Designing a nanobody against an ascorbate-specific PTS EIIA component

The target was the EIIA component of an ascorbate-specific phosphotransferase system (PTS) from Bacillota: MQIVAKENIRLGVRAAGWEEAIREAGRLLLQSGQIREAYIDHMIQSVKTLGPYIVIIPGVAIAHARPDETVLAEGVSVITLEKAVAFGNPDNDPVDIVWAFAARSNNGHLETIARLSRFLENDRDLALLRQASDADFAYRLINRTAQP

The starting design was a 125-residue nanobody: QVQLVESGGGLVQAGGSLRLACIASGRTFSSLGMAWFRQAPGKEREFVAAITSSKGSTYYGESVKGRFTISRDNAKNTVYLQMNRLKPEDTAVYFCAANDFLDAFLPYEGYHQFWGQGTQVTVSS

The predicted pose of the binder on its target:
């Protein structure tokens, strides 16, 4: 079981700010048929309403919204940013890795979250991802740690 | 194997205050991101407040911002919800929730591993 499909990885993305960064990460899920466009708007609205709670460790944000009918299939995407952007999180800004996460309302998504969490705890692998320029390398790096 | 037990609910007059507590057992409390949700009859669960495991950062639902305060006491394995200036609209069963994955998922009920059984808060006019 993989955390992220190769088609949902894009490296060195340019974004002017956090809102554009979320849209770029969400666009991968949209292009893969995993979400409707409105889900991207929901992810952005969540940050506007609740603040930058999605910035969880230095440089890393996980964009997501409430599971609903705008999610067609569970999916994860990740982008790295050419230039880090501020989300307004005083502890963890600036952000250069943005994940987008879409879950359906059933049970399967907690295992995917657990695998992503374990990947993010590995400082060495996170540093390798931050420096990656080859999407095949990033794909293998992320998904080799998906095993329980 | 995290058990969450809420307490502190009850009947209170509009404009009053109430403090809820949620005691966690069975796991290291300091590693848990904690949240409060509420559910009024006939409505879906609504996010109330969250406090992160990492830095203790707090986040609030729009309807309670400025009136409610979430806090944690790691020595007592307890999270608190101080509810001030209560309104009849705050009437609900209040649930404590937790996960030890990532703090990013605290505001949405579908992302929590552990749930308490709930405590009733009733605000009379």
């Amino acid at each position: 079981m993989q955390i992220v499909a190769k088609e949902n990885i894009r490296l060195g993305v340019r974004a002017a700010g956090w809102e554009e960064a979320i849209r770029e990460a969400g666009r991968l899920l949209l292009q893969s048929g995993q979400i409707r466009e409105a889900y991207i708007d929901h992810m952005i609205q969540s940050v506007k309403t609740l603040g930058p709670y999605i910035v969880i460790i230095p440089g890393v944000a996980i964009a997501h919204a409430r599971p609903d009918e705008t999610v067609l299939a569970e999916g994860v995407s990740v982008i790295t940013l050419e230039k880090a952007v501020a989300f307004g999180n005083p502890d963890n800004d600036p952000v250069d890795i943005v994940w987008a996460f879409a879950a359906r309302s059933n049970n399967g998504h907690l295992e995917t979250i657990a695998r992503l969490s374990r990947f993010l705890e590995n400082d060495r692998d996170l540093a390798l991802l931050r420096q990656a320029s080859d999407a095949d390398f990033a794909y293998r790096l992320i998904n080799r740690t998906a095993q329980p | 194997q995290v058990q969450l037990v809420e307490s502190g609910g009850g009947l209170v007059q509009a404009g009053g205050s109430l403090r809820l507590a949620c005691i966690a057992s069975g796991r290291t409390f300091s590693s848990l991101g904690m949240a409060w949700f509420r559910q009024a009859p006939g409505k879906e669960r609504e996010f109330v407040a969250a406090i992160t495991s990492s830095k203790g950062s707090t986040y609030y639902g729009e309807s309670v911002k400025g009136r409610f305060t979430i806090s944690r006491d790691n020595a007592k394995n307890t999270v608190y919800l101080q509810m001030n200036r209560l309104k009849p609209e705050d009437t609900a069963v209040y649930f404590c929730a937790a996960n030890d994955f990532l703090d990013a998922f605290l505001p949405y009920e579908g992302y929590h591993q552990f749930w308490g059984q709930g405590t009733q808060v009733t605000v009379s006019s």

The structures and outcomes described here were computed rather than measured, and real binding may differ. Residues are numbered sequentially along each chain, not by an antibody scheme.

The binder engaged mainly through CDR3. Its F101, L102 and F105 covered a largely hydrophobic target surface including I62, I113 and L120, while its Y108 and Y111 lay beside the target's H64. Binder E44 and E109 formed salt bridges with target R66, and framework residue F47 and CDR2 residues K55 and Y59 added further contacts.

Round 1. Once F101G + Y108H was made in CDR3, the predicted interaction was preserved. Glycine gave up the phenyl ring's packing on target L110, I113 and A114, although binder L102 now reached that I113. Histidine stayed against target H64, A65 and R66, hydrogen bonding to Y53 instead of S46. The starting design was retained.

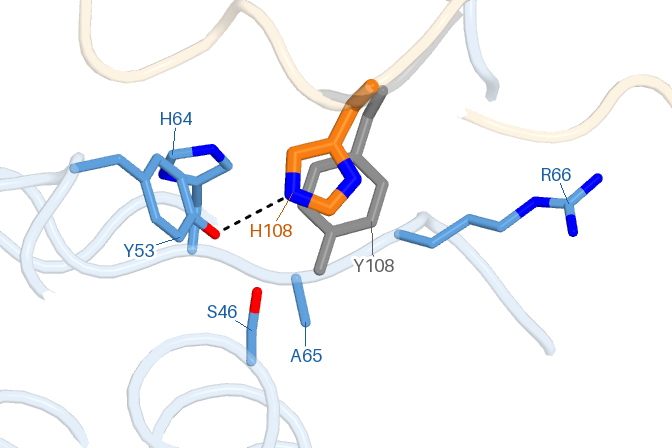
Y108H beside target S46, Y53, H64, A65 and R66, with the old side chain gray, the new one orange and target residues blue. The close-ups each come from a single predicted structure, whose polar contacts are dashed; the text goes by what most predictions agree on, which may be fewer bonds.

Round 2. When L102F + Y108N was applied in CDR3, modelled binding weakened, and the pair was dropped. Phenylalanine touched more of the target, adding I56, I113 and L116, but neighboring binder residues lost contacts. Asparagine hydrogen bonded to the backbone of target A65 yet no longer packed on H64. Crowding at 102 or lost coverage at 108 could have been responsible.

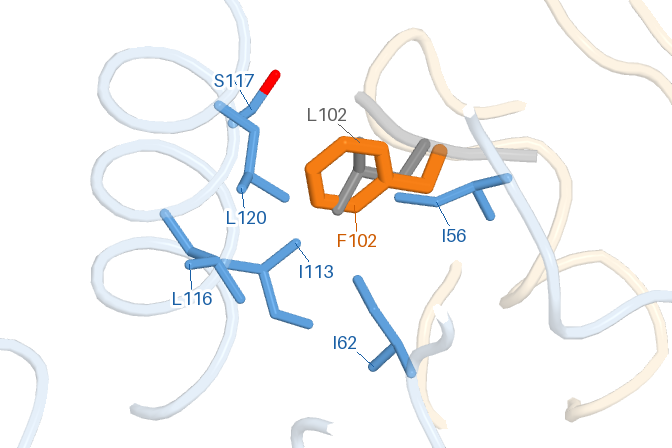
L102F among target I56, I62, I113, L116, S117 and L120.

Round 3. Given L102V + A104Y in CDR3, expected binding was essentially unaltered. Valine traded target I62 for I56 and made a backbone hydrogen bond to S117. Tyrosine reached target I62 but lost alanine's backbone bond to H64, and binder F105 slipped off both residues. These exchanges apparently balanced, and neither substitution was kept.

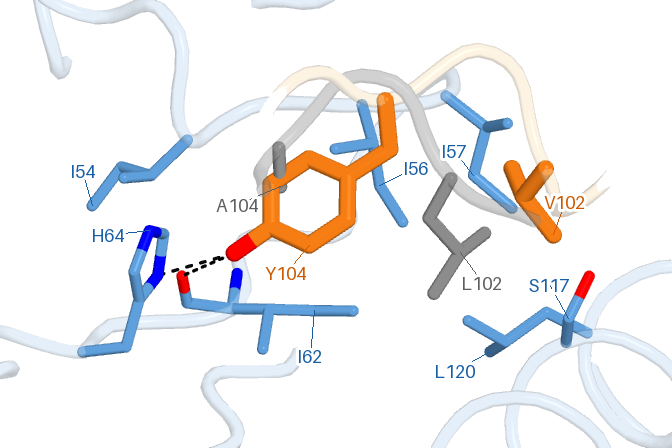
L102V + A104Y near target I56, I62, H64, S117 and L120.

Round 4. With D103R + Y108L in CDR3, the predicted interaction stayed much as before, so the starting design remained. Aspartate had only grazed target I56, and arginine found no lasting partner. Leucine still covered target H64, A65 and R66, suggesting that nonpolar packing could serve here without tyrosine's hydrogen bond to S46.

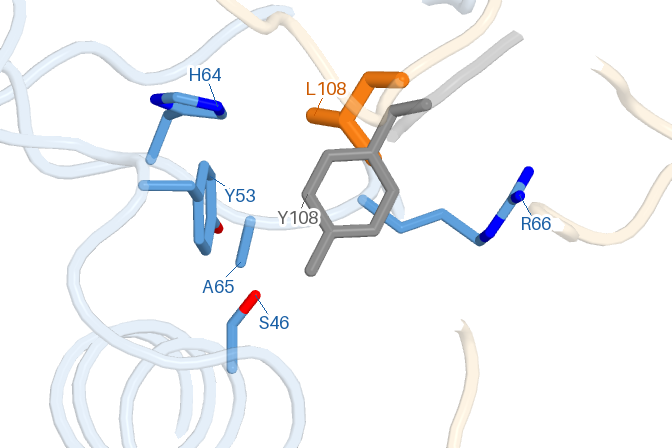
Y108L beside target S46, Y53, H64, A65 and R66.

Round 5. When F101Y was applied alone, modelled binding persisted unchanged. The more polar CDR3 ring held on to target I113 but lost L110, A114 and the backbone bond to S117. The hydroxyl seemed tolerated without being useful, and the substitution was set aside.

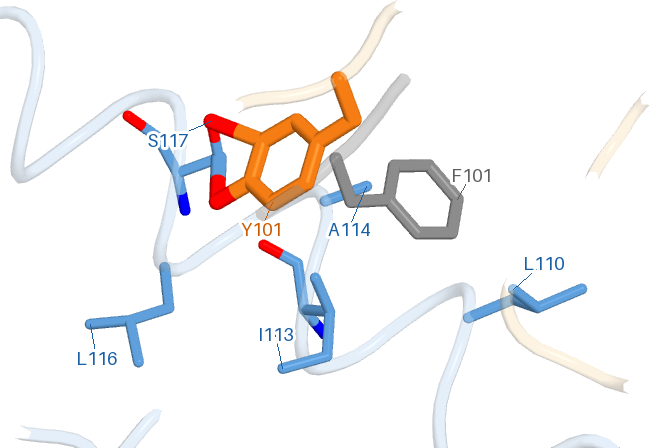
F101Y near target L110, I113, A114 and S117.

Round 6. Given A104N + F105Y in CDR3, expected binding was about the same, and the pair was not adopted. Asparagine retained only target I56. Tyrosine lost the phenyl ring's hold on target I62, H64, F101 and I113, while binder S57 gained a hydrogen bond to target D91. The contacts did not explain why so much lost packing cost so little.

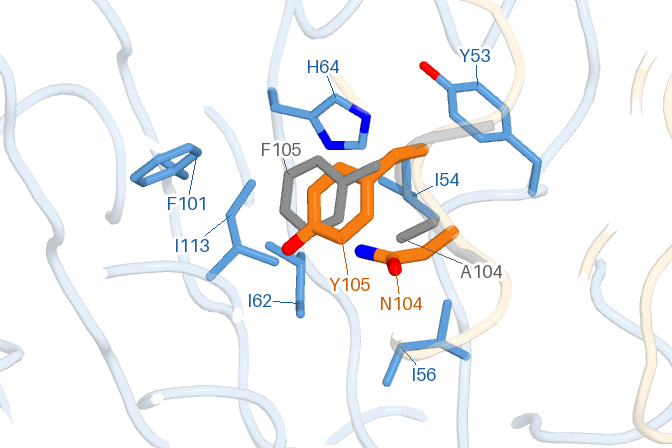
A104N + F105Y near target I56, I62, H64, F101 and I113.

Round 7. Once Y108F was made in CDR3, the predicted interaction was strengthened. Removing the hydroxyl sacrificed the hydrogen bond to target S46, but the ring kept H64, A65 and R66 and added Y53. The site probably rewarded nonpolar aromatic packing more than that bond. This became the best design so far.

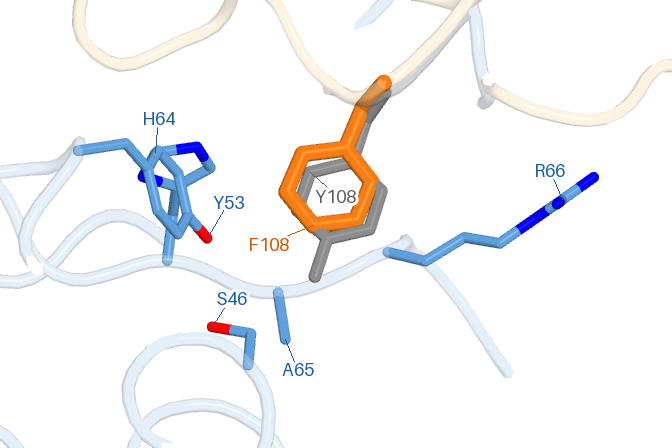
Y108F beside target S46, Y53, H64, A65 and R66.

Round 8. When F101Y + G110E was applied in CDR3, modelled binding strengthened, and both were carried forward. The binder shifted, with its tyrosine covering target L110, I113 and A114. Where glycine had only brushed the surface, glutamate packed on target R66 and P67 and formed a salt bridge with the arginine. Since F101Y had been neutral in round 5, this charge pairing was the likelier cause, though it was not tested alone.

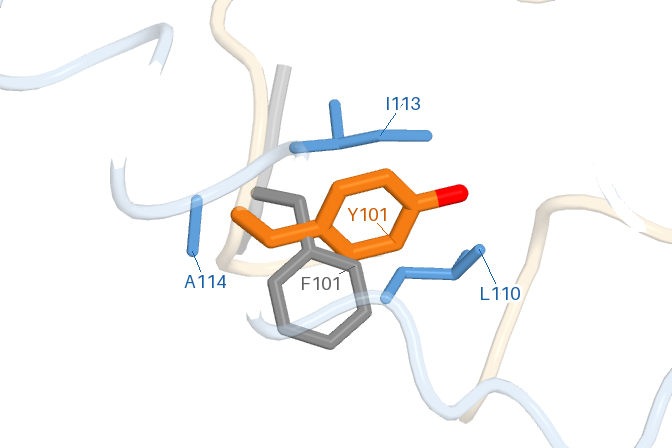
F101Y beside target L110, I113 and A114, with the old binder laid onto the new pose.

Round 9. Given F108L + Y111F in CDR3, expected binding was diminished relative to the round 8 design, which was retained. The binder moved, and leucine lost target A65. Phenylalanine at 111 still packed well but lost target H64 and tyrosine's hydrogen bond to the A65 backbone. Either substitution could have loosened the grip on this loop.

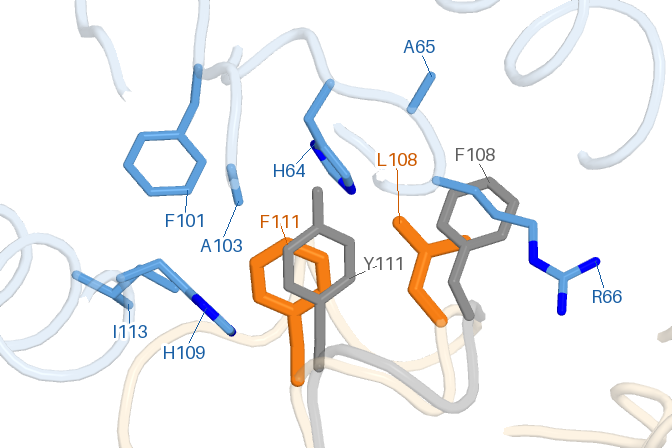
F108L + Y111F near target H64, A65, R66, F101, A103, H109 and I113.

Round 10. Once F108D + E110G was made in CDR3, the predicted interaction was undermined, and the pair was discarded. In a shifted pose, aspartate offered a hydrogen bond to target H64 in place of the ring's broad packing, while glycine surrendered the salt bridge to R66. An acid at 108 apparently could not make up for both losses.

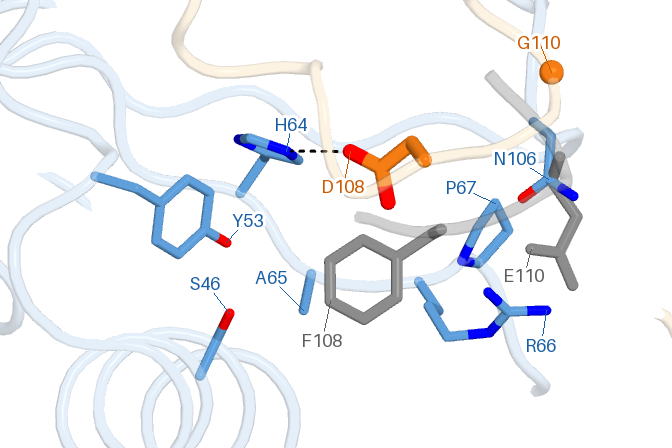
F108D + E110G near target H64, A65, R66 and P67.

Round 11. When L102F + Y111R was applied in CDR3, modelled binding weakened sharply, and neither was kept. The binder shifted, and phenylalanine again spread over the hydrophobic surface around target I62 and L120. Arginine touched only target H109, abandoning tyrosine's place among H64, P67, F101 and A103 and its bond to A65. A flexible cation probably suited that largely nonpolar pocket poorly, although L102F may have shared the blame.

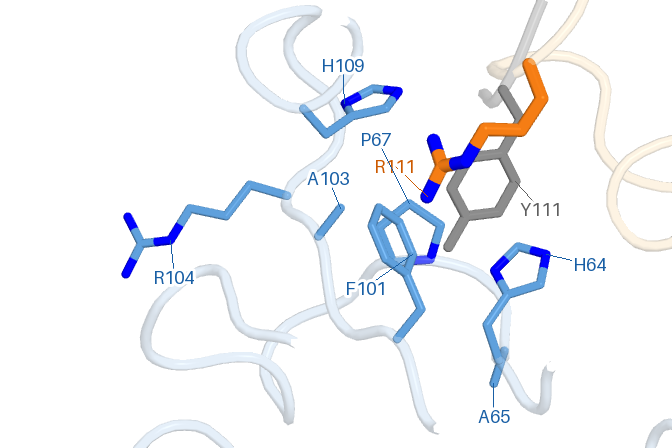
Y111R near target H64, A65, P67, F101, A103 and H109.

Round 12. Given L102T + H112L in CDR3, expected binding improved, making this the best design so far. Threonine exchanged leucine's packing on target I113 for a backbone hydrogen bond to S117. Neither residue at 112 touched the target steadily. The pose shifted, restoring contacts from binder E44, F47 and K55 to target R66, L50 and D91, respectively. Either substitution might have reseated the loop.

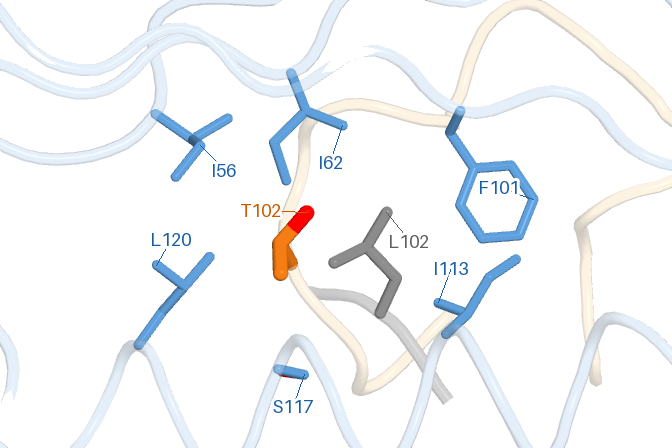
L102T near target I56, I62, I113, S117 and L120.

Round 13. Once Q113R was made in CDR3, the predicted interaction was preserved. Glutamine had made no lasting contact, and arginine merely grazed target L110, which offered no complementary charge. The round 12 design stayed.

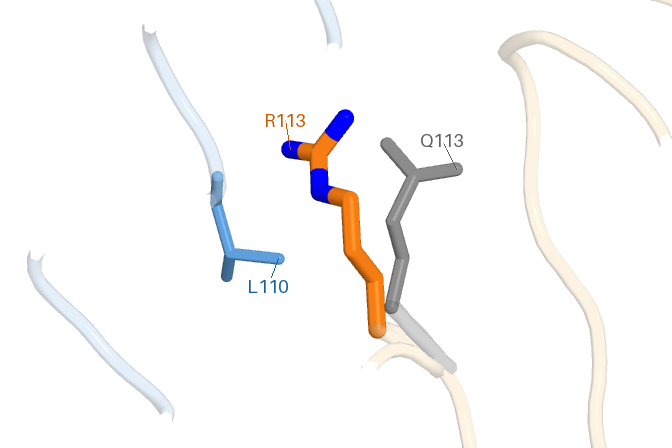
Q113R near target L110.

Round 14. When Y101N + F105Q was applied in CDR3, modelled binding fell steeply, and the pair was dropped. Asparagine kept target I113 and A114, but glutamine lost I62 and F101, and binder A104 came away from target I56 and I62. Two amides were probably poor cover for this hydrophobic surface. Yet each ring had lost its packing harmlessly before, in rounds 1 and 6, so neither substitution could be singled out.

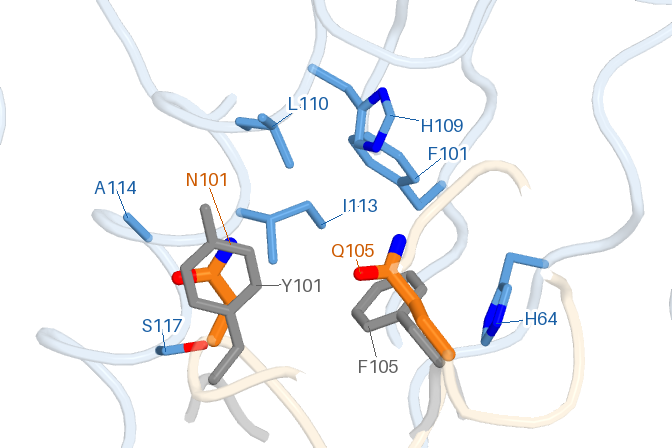
Y101N + F105Q near target H64, F101, I113, A114 and S117.

Round 15. Given K55R in CDR2, expected binding was unaltered. Arginine rested against target D91 as lysine had, so either positive side chain seemed adequate beside this acid. Lysine was retained.

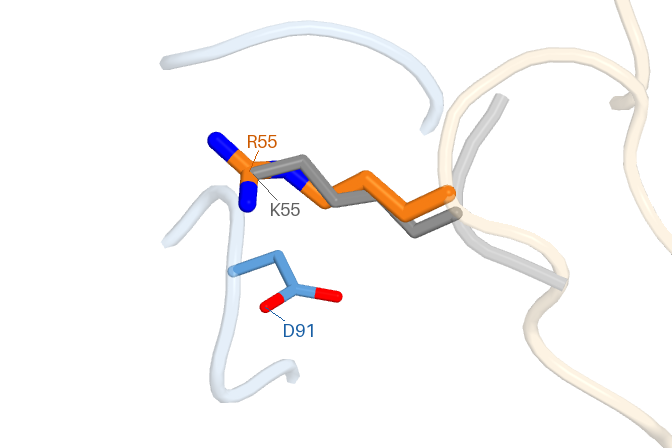
K55R beside target D91.

Round 16. Once N99D + D103N was made in CDR3, the predicted interaction was strengthened, and both were carried forward. Position 99 stayed clear of the target, and 103 still only skimmed its I56. Binder Y101 gained packing on target S117 as binder T102 lost its bond there. These small changes did not explain the gain, though relocating the negative charge may have helped the loop.

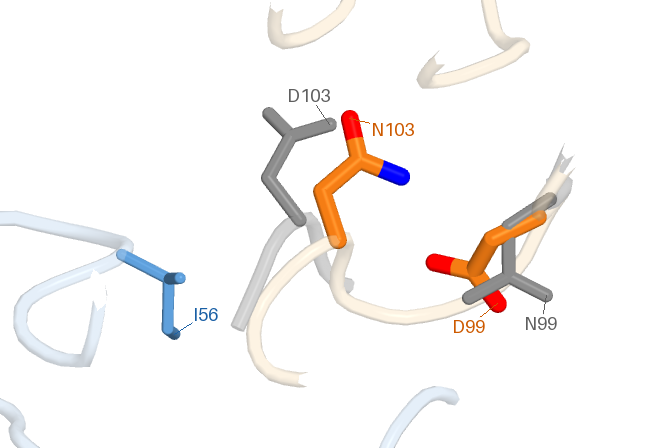
N99D + D103N near target I56.

Round 17. When Y101S + Y111Q was applied in CDR3, modelled binding weakened greatly, and the pair was rejected. Serine kept only a backbone hydrogen bond to target S117. Glutamine, like arginine earlier, touched just target H109 and lost the bond to A65. Since even glycine had been tolerated at 101, vacating the pocket at 111 was the more probable cause.

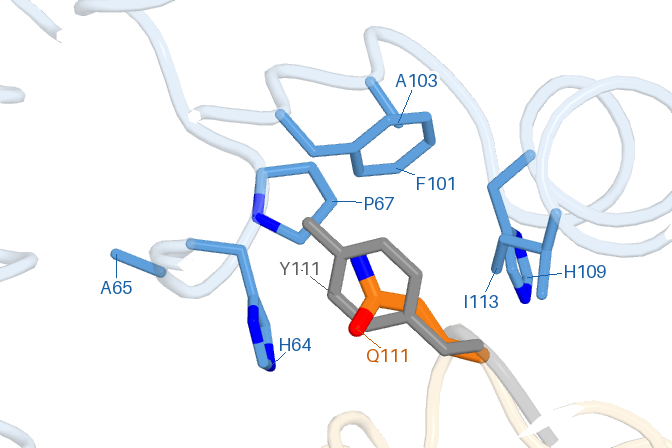
Y111Q near target H64, A65, P67, F101, A103, H109 and I113.

The best design overall came from round 16. It carried N99D + F101Y + L102T + D103N + Y108F + G110E + H112L, and was predicted to bind far better than the start, with a confidently modelled interface.

Its sequence was: QVQLVESGGGLVQAGGSLRLACIASGRTFSSLGMAWFRQAPGKEREFVAAITSSKGSTYYGESVKGRFTISRDNAKNTVYLQMNRLKPEDTAVYFCAADDYTNAFLPFEEYLQFWGQGTQVTVSS

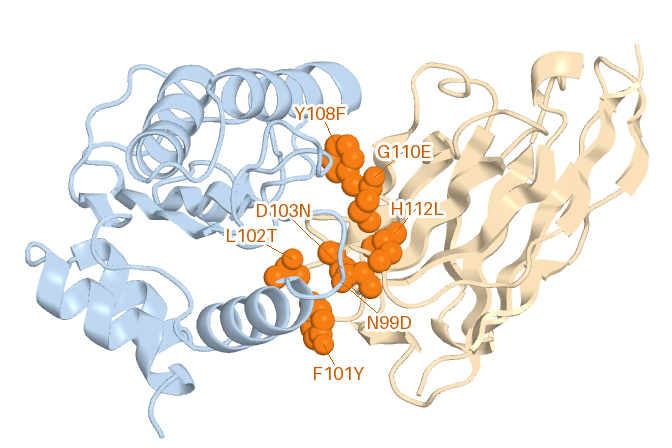
The final complex, with the target pale blue, the binder pale orange and side chains that differ from the start as orange spheres.

For this target, the predictions favored a CDR3 with aromatic rings around the target's H64 and acids beside its R66. Binder position 108 did best with phenylalanine against target Y53 and H64 to R66. Position 111 favored tyrosine, whose ring lay against target P67, F101 and A103 and which hydrogen bonded to A65. Glutamates at binder 44, 109 and 110 paired with target R66. Binder Y101 and F105, with the smaller T102 and A104, covered the hydrophobic surface around target I62 and I113, while binder 55 accepted lysine or arginine.

The predictions disfavored designs that replaced binder Y111, put asparagine or aspartate at 108, enlarged 102 to phenylalanine, or made both 101 and 105 amides. All of these were tested as paired substitutions, so the cost of each alone remained uncertain.